Substitutions in a minibinder against a bacterial SUKH-3 immunity protein

The target is the SUKH-3 immunity protein of a bacterial toxin-antitoxin system, or possibly one domain of it.

Target sequence: MQCLTKSQYSEWLRQYQIIEEPYSREEAHRMFRLQFEAPEYARAQSAVVRWLFRTFGKFDGALVVFSDWPLYEPDEMAIITGLRRGHGDRRNLIDAPGHLFGKHEEAEAIGHCYLALLFGWNVYLYLPSGAVTVQFWEGDLVDVWTGDKQLENSIREVAERFHLQIKP

Starting binder: DKSRELYEIMQNFRSNFSSSIVKLFIELIKLLLRIKRDNALDPEEIKKEILEEAAEKKKEILKLISEEQKKIFTISLIKVLKVIL

Modelled complex:
């Protein structure tokens, strides 16, 4: 995992032609959108994240951005600080808020998305293919944007497998 | 930077209020942030429901804090609104 400044992760998104923060972006309205409720308990949360990553196909990296970290509890901040320092980055989230995972770091990317569900964080997940963007909302909603109908269908099947309510 | 500004507001709030009040304030902020999430479906109806929930959460907090604390709370909430809106 490499921690990125806002300028660095914005350039990474631009390089892969990925729409940053798609909620208010006009160009994102052309994508398929799927929303479903996250499961309430930790084992299901972990399983849903792993199954989502399986739908993405071969893992070629990911960018994870925590959007509401100023609201985190002190113990939550200690966990994220420890993870970042374990990868050799001493900078705080103010200076380097992006988390870039390489092709051999799928488990670490899954773990960061699982923490988003566990702690109820607002987190963006971006893939270098640009085929999917995921927002985890407050540990209770998974919001998916994709230009690929087959990927939308595969992700819908994950939600159905776990008996999660899909929003209209 | 909006994240730095929000961080400073939260640090000041944590120094003036109990952890239980801080948790309620964070819940209130999260309700206000949902406006961006829900703009695409039925913004007028969704905003009304979210605003009603936020008003109830604000009333809940005000019942639990002193009159002197109400001034600090109001200033903090105004600062947050300027940052997130």
């Amino acid at each position: 995992m490499q921690c990125l400044t806002k300028s660095q992760y914005s350039e990474w998104l631009r390089q892969y032609q990925i729409i940053e923060e798609p909620y208010s972006r006009e160009e994102a309205h052309r994508m398929f959108r799927l929303q479903f409720e996250a499961p309430e308990y930790a084992r299901a949360q972990s399983a849903v994240v792993r199954w989502l990553f399986r739908t993405f196909g071969k893992f070629d990296g990911a960018l994870v951005v925590f959007s509401d970290w100023p609201l985190y509890e002190p113990d939550e901040m200690a966990i994220i600080t420890g993870l970042r320092r374990g990868h050799g980055d001493r900078r705080n989230l103010i200076d380097a808020p992006g988390h870039l995972f390489g092709k051999h770091e799928e488990a670490e990317a899954i773990g960061h998305c699982y923490l988003a569900l566990l702690f109820g964080w607002n987190v963006y997940l971006y893939l270098p293919s640009g085929a999917v963007t995921v927002q985890f909302w407050e540990g209770d909603l998974v919001d998916v944007w994709t230009g690929d109908k087959q990927l939308e269908n595969s992700i819908r099947e994950v939600a159905e497998r776990f008996h999660l309510q899909i929003k209209p | 930077d909006k994240s730095r500004e929000l961080y400073e507001i939260m640090q000041n709030f944590r120094s003036n209020f109990s952890s239980s009040i801080v948790k309620l304030f964070i819940e209130l902020i999260k309700l206000l942030l949902r406006i961006k999430r829900d703009n695409a479906l039925d913004p007028e109806e969704i905003k009304k429901e979210i605003l009603e929930e936020a008003a109830e959460k604000k009333k809940e907090i005000l019942k639990l804090i002193s009159e002197e604390q109400k001034k600090i709370f109001t200033i903090s909430l105004i600062k947050v609104l300027k940052v997130i809106l």

All structures and binding changes here come from a model's prediction of each variant's interface, not from measurement.

Problem 1. Binder Lys30, in helix 2, only grazes target Leu71 and Glu138. What does K30L do?

Solution. Computed binding goes down sharply, and the model cannot place the binder reliably. A positive side chain probably suits the acidic Glu138 better than leucine does. The starting binder remains the parent sequence.

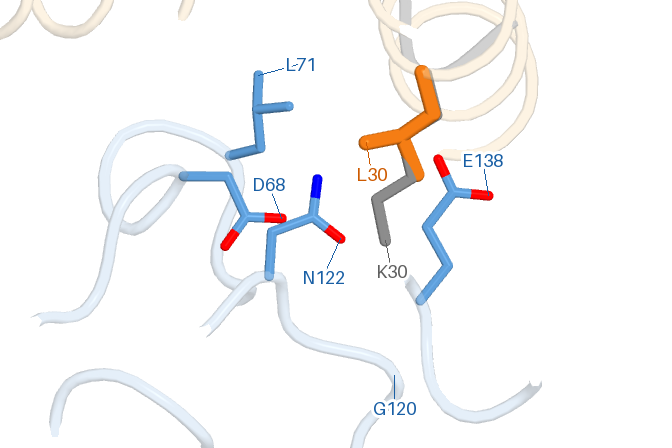
K30L near target Leu71 and Glu138, with the old side chain gray, the new one orange and target residues blue. Each close-up shows one of several predicted models, with close polar atoms joined by dashes; a bond that most other predictions lack is treated as absent in the text.

Problem 2. Binder Arg14, in helix 1, brushes target Tyr72. How does R14L fare?

Solution. It ranks worse, with an uncertain pose, and is dropped. So faint a contact explains little, though leucine does lack arginine's reach and hydrogen-bond donors.

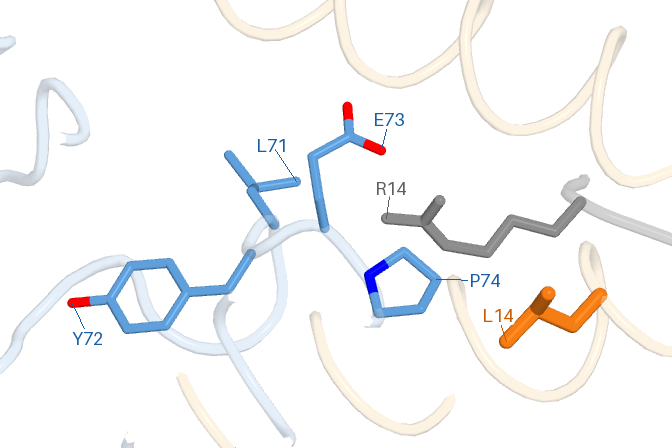
R14L near target Tyr72 and Glu73.

Problem 3. Binder Arg37, in helix 2, rests against Trp137 and Leu141 on the target's strands. What follows from R37F?

Solution. The calculation disfavors it and finds no dependable pose, so it is discarded. A rigid ring may fit this surface less well than a flexible, charged chain.

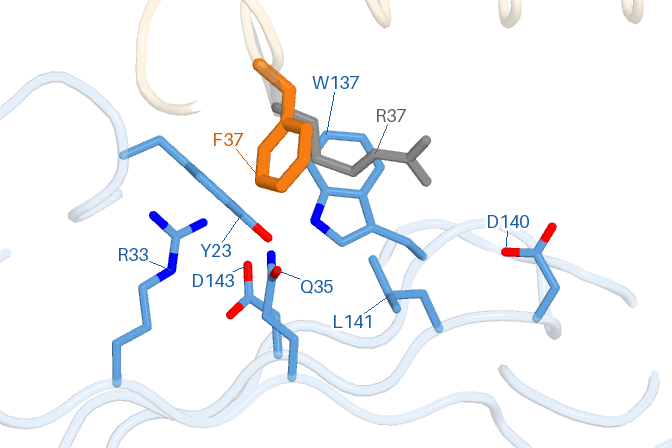
R37F near target Trp137, Asp140 and Leu141.

Problem 4. Binder Ile26, in helix 2, packs against target Leu71. Does I26T change anything?

Solution. Computed binding is about level, and the parent sequence stays. Threonine still meets Leu71, suggesting that a smaller branched side chain suffices.

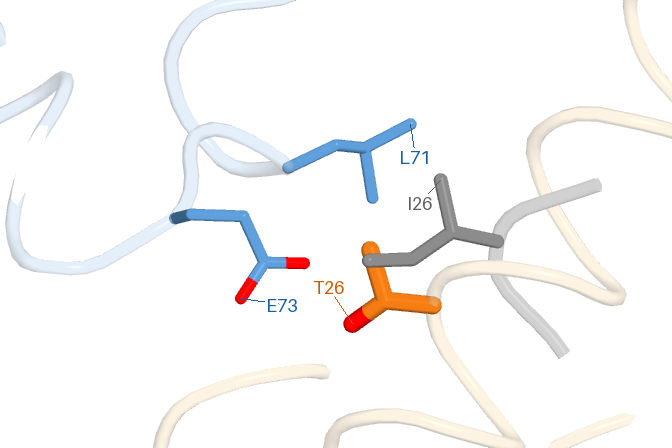
I26T near target Leu71 and Glu73.

Problem 5. Binder Lys82, in helix 4, has no lasting contact with the target. What is the effect of K82E?

Solution. The variant ranks better and becomes the parent sequence. Glu82 makes no steady contact either, so the contacts leave this gain unexplained.

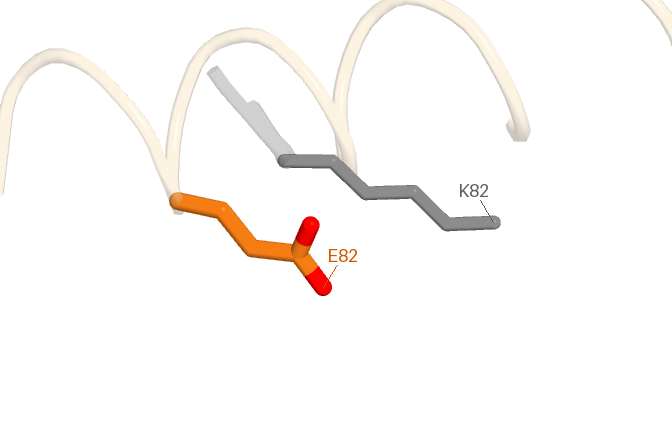
K82E, with no target residue near enough to draw.

Problem 6. Binder Arg4, in helix 1, packs against target Ile94, hydrogen-bonds to its backbone and forms a salt bridge with Asp95. Binder Arg37 now has a backbone hydrogen bond to target Arg33 and a salt bridge with Asp140, alongside its packing. How do R4Q and R37M fare together?

Solution. The pair ranks far worse, has no trustworthy pose and is dropped. Neither replacement can form a salt bridge, a plausible cost that cannot be apportioned between them.

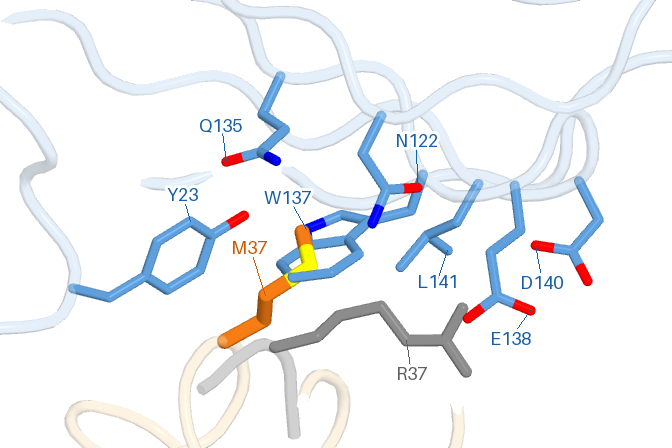
R37M near target Trp137, Asp140 and Leu141.

Problem 7. Binder Arg4 engages target Ile94 and Asp95, while binder Leu41, in a loop, lightly touches target Gln35 and Pro168. What about R4L with L41M?

Solution. By the model, this variant is much less likely to bind, and its placement is uncertain. It is set aside. Losing Arg4's polar contacts may be responsible, but neither substitution is tested alone.

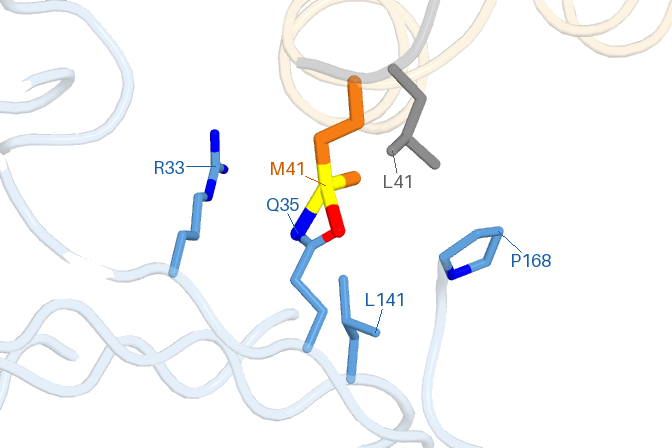
L41M near target Gln35 and Pro168.

Problem 8. Binder Arg37 lies against target Trp137 and Leu141 and pairs with Asp140. What happens with R37G alone?

Solution. Computed binding falls steeply, no reliable pose emerges, and the arginine stays. This parent sequence apparently depends on packing and charge that glycine cannot supply.

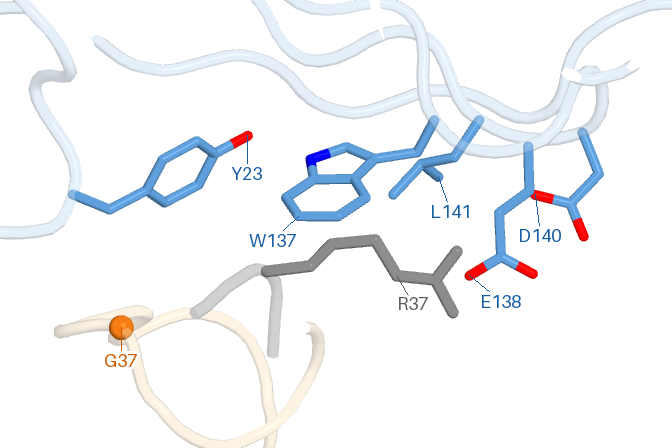
R37G near target Trp137, Asp140 and Leu141.

Problem 9. In binder helix 2, Leu33 skims target Leu71, Asn122 and Trp137, and Asp38 has no steady partner. How do L33Y and D38H perform?

Solution. The calculation favors the pair, and both are carried forward. Tyr33 packs against target Asp68 and Trp137, and binder Arg14 gains a hydrogen bond to the backbone of target Pro70. His38 makes no steady contact. The larger ring may fill space better, while removing an aspartate may ease repulsion from this acidic surface.

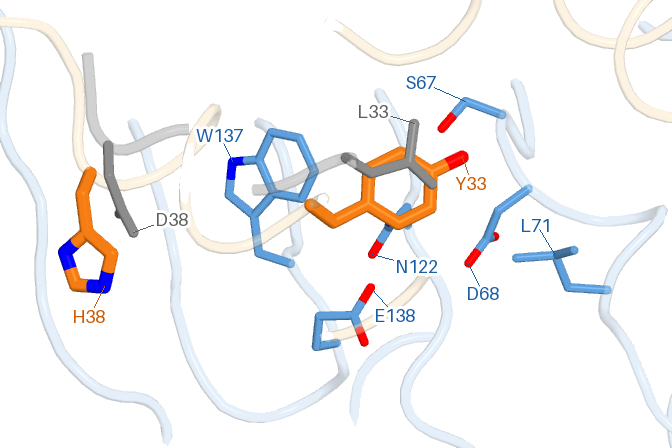
L33Y and D38H, with target Asp68, Asn122 and Trp137.

Problem 10. Binder Arg37 keeps its packing and its salt bridge to target Asp140, with its backbone now bonded to target Gln35. Binder Leu62, in helix 3, has no steady contact. What do R37G and L62E do?

Solution. Computed binding goes up, giving a new parent sequence. Gly37 retains only the backbone bond, Glu62 finds no partner, and binder Tyr33 loses target Trp137. However, binder Leu6 now packs against target Asp68, while binder Lys30 gains a salt bridge to Asp68 and a hydrogen bond to the backbone of target Gly120. Glycine may let the helix settle differently. The contrast with trial 8 suggests that its effect depends on Tyr33, His38 or Glu62.

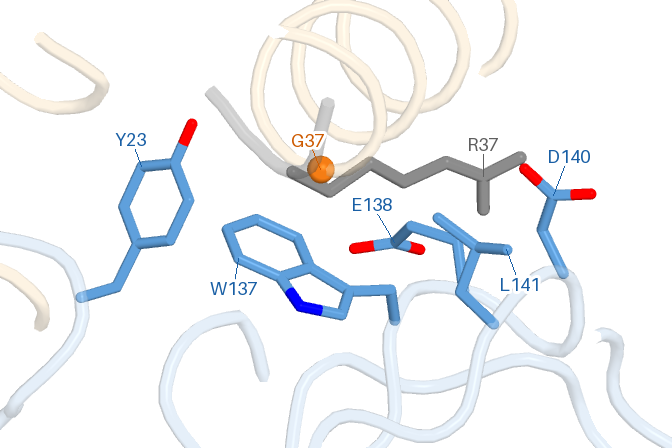
R37G near target Tyr23, Trp137 and Asp140.

Problem 11. The binder's loop residue Ala40 just reaches target Arg33. Its Asn12 in helix 1, and Glu49 and Glu56 in helix 3, have no steady contacts. What comes of N12E, A40P, E49L and E56D?

Solution. The set is computed to be favorable, and all four are kept. Of these, only Pro40 contacts the target, packing against Tyr23 and Arg33. Binder Leu41 picks up target Tyr23 as binder Lys36 loses it, and binder Arg34 loses its salt bridge to target Asp140. Proline may stiffen the loop and offer a nonpolar face, though its contribution is not isolated.

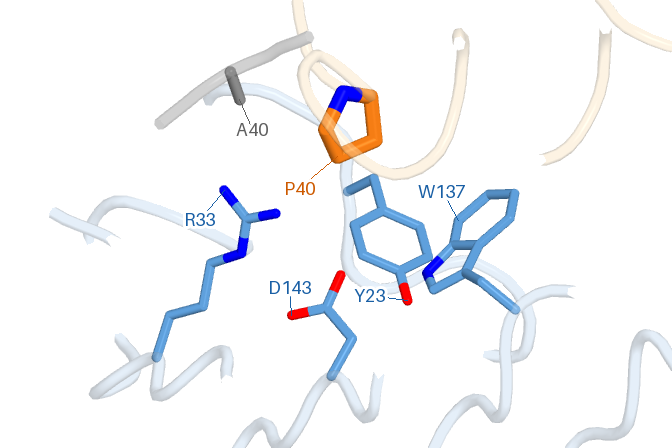
A40P near target Tyr23 and Arg33.

Problem 12. Binder Lys30 forms salt bridges with target Asp68 and Glu138, packs against the latter and hydrogen-bonds to the Gly120 backbone. How does K30R compare?

Solution. It ranks about the same and is not adopted. Arginine keeps both salt bridges and adds packing against target Leu71, but lacks the Gly120 bond. Nearby, binder Arg34 gains a bridge to target Glu138, while it and binder His38 lose contacts with Asp140. Given K30L, positive charge seems to be what counts.

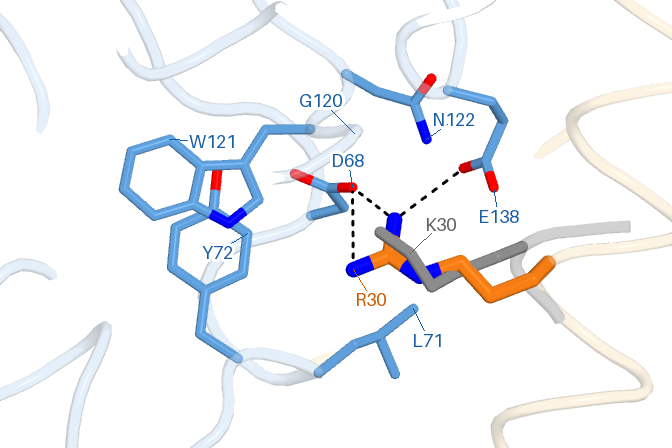
K30R near target Asp68, Gly120 and Glu138.

Problem 13. Binder Tyr7, in helix 1, lies against target Trp69, Pro70 and Ile94, and binder Ile26 meets target Leu71. What is the result of Y7F with I26V?

Solution. Computed binding hardly moves, so the parent sequence stands. Both replacements keep the same partners, suggesting that the tyrosine hydroxyl and isoleucine's extra carbon are dispensable.

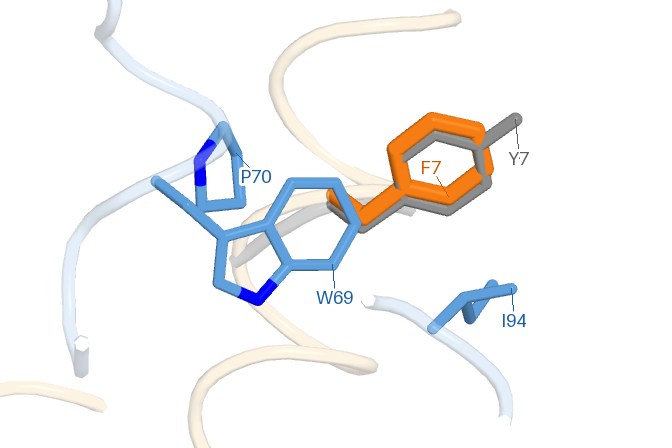
Y7F near target Trp69, Pro70 and Ile94.

Problem 14. Binder Ile26 and Ile29, both in helix 2, pack against target Leu71. How does the model treat I26F with I29H?

Solution. The pair is strongly disfavored, lacks a dependable pose and is dropped. Since position 26 accepts smaller residues, the rings may crowd Leu71, or histidine may be too polar beside it.

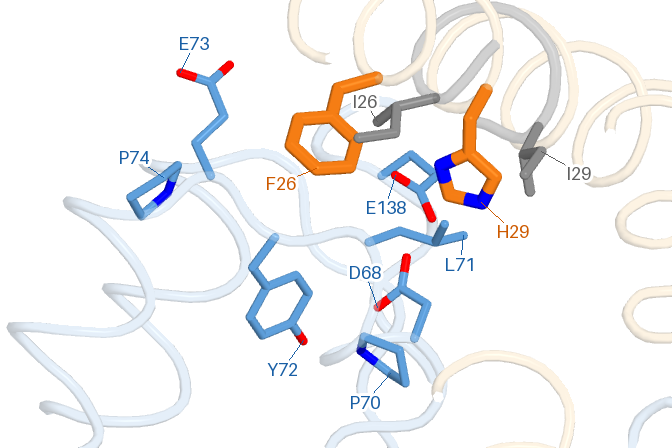
I26F and I29H near target Pro70 and Leu71.

Problem 15. In binder helix 1, Leu6 touches target Asp68, Pro70 and Leu71, and Met10 also touches Leu71. Binder Tyr33 now meets target Asp68, Asn122 and Glu138, and binder Pro40 meets target Tyr23 and Arg33. What follows from L6S, M10Q, Y33F and P40S?

Solution. Computed binding drops heavily, with no reliable placement, and none is kept. Polar side chains around Leu71 are a likely cause, although the lost hydroxyl or proline could contribute.

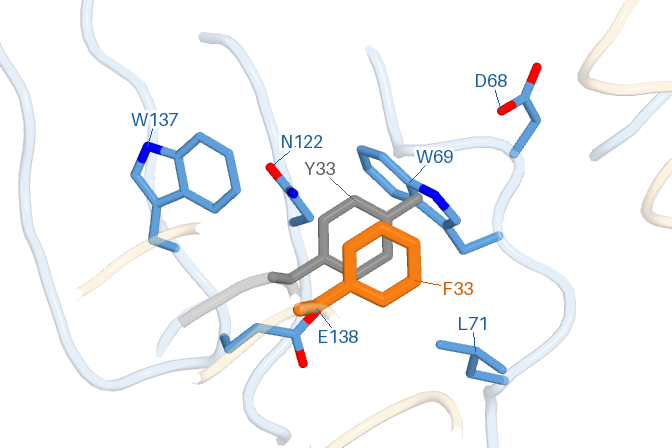
Y33F near target Asp68, Asn122 and Glu138.

Problem 16. Binder Leu6 and Tyr33 have the contacts just described. In helix 2, binder Lys36 rests on target Trp137, and the Gly37 backbone bonds to target Gln35. What do L6M, Y33N, K36W and G37F do?

Solution. The variant ranks far worse and is discarded. The binder shifts: Met6 keeps target Pro70 and Leu71 but not Asp68, Asn33 and Trp36 have no steady contacts, and Phe37 packs and hydrogen-bonds at target Tyr23. Binder Arg34 gains salt bridges and Arg14 switches backbone partners, but binder Lys2 loses its bridge to target Glu21 and Arg4 its hydrogen bond to target Ile94. Removing one ring and adding two may unseat helix 2, though no single substitution can be blamed.

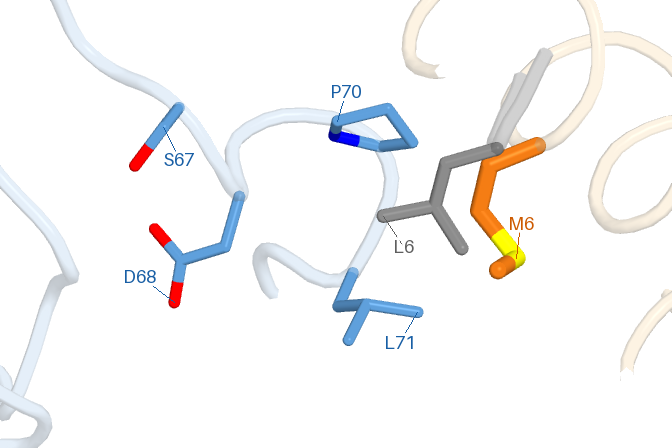
L6M near target Asp68, Pro70 and Leu71.

The best design comes from trial 11 and ranks far better than the start, with a confidently predicted interface. It carries N12E, L33Y, R37G, D38H, A40P, E49L, E56D, L62E and K82E.

Final binder: DKSRELYEIMQEFRSNFSSSIVKLFIELIKLLYRIKGHNPLDPEEIKKLILEEAADKKKEIEKLISEEQKKIFTISLIKVLEVIL

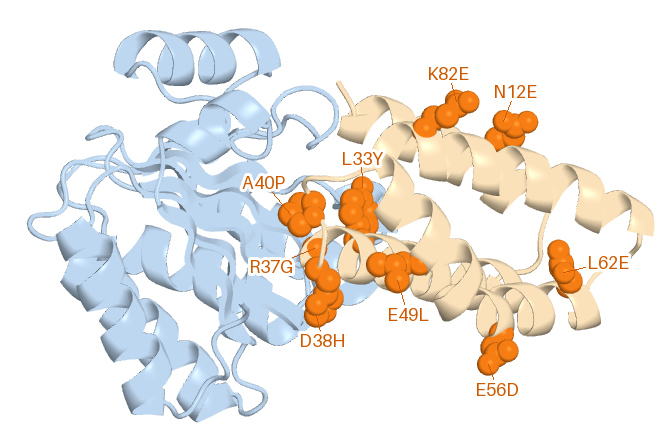
The final complex, with the target pale blue, the binder pale orange and side chains that differ from the start as orange spheres.

The predictions favor nonpolar cover for target Trp69, Pro70 and Leu71, supplied by binder Leu6, Met10, Ile29, an aromatic ring at 7 and a compact branched residue at 26. They favor a positive side chain at binder position 30, facing target Asp68 and Glu138, and retaining binder Arg4 and Arg14, which reach the target's backbone.

Along the target's strands, the favored combination is binder Tyr33, Gly37 and His38, with Pro40 against target Tyr23 and Arg33. These arrive in groups, and Gly37 is disfavored in an earlier background, so they are best treated as a set. The predictions argue against leucine at binder positions 14 and 30, phenylalanine at 37, and combinations that place bulky rings or several polar side chains around target Leu71.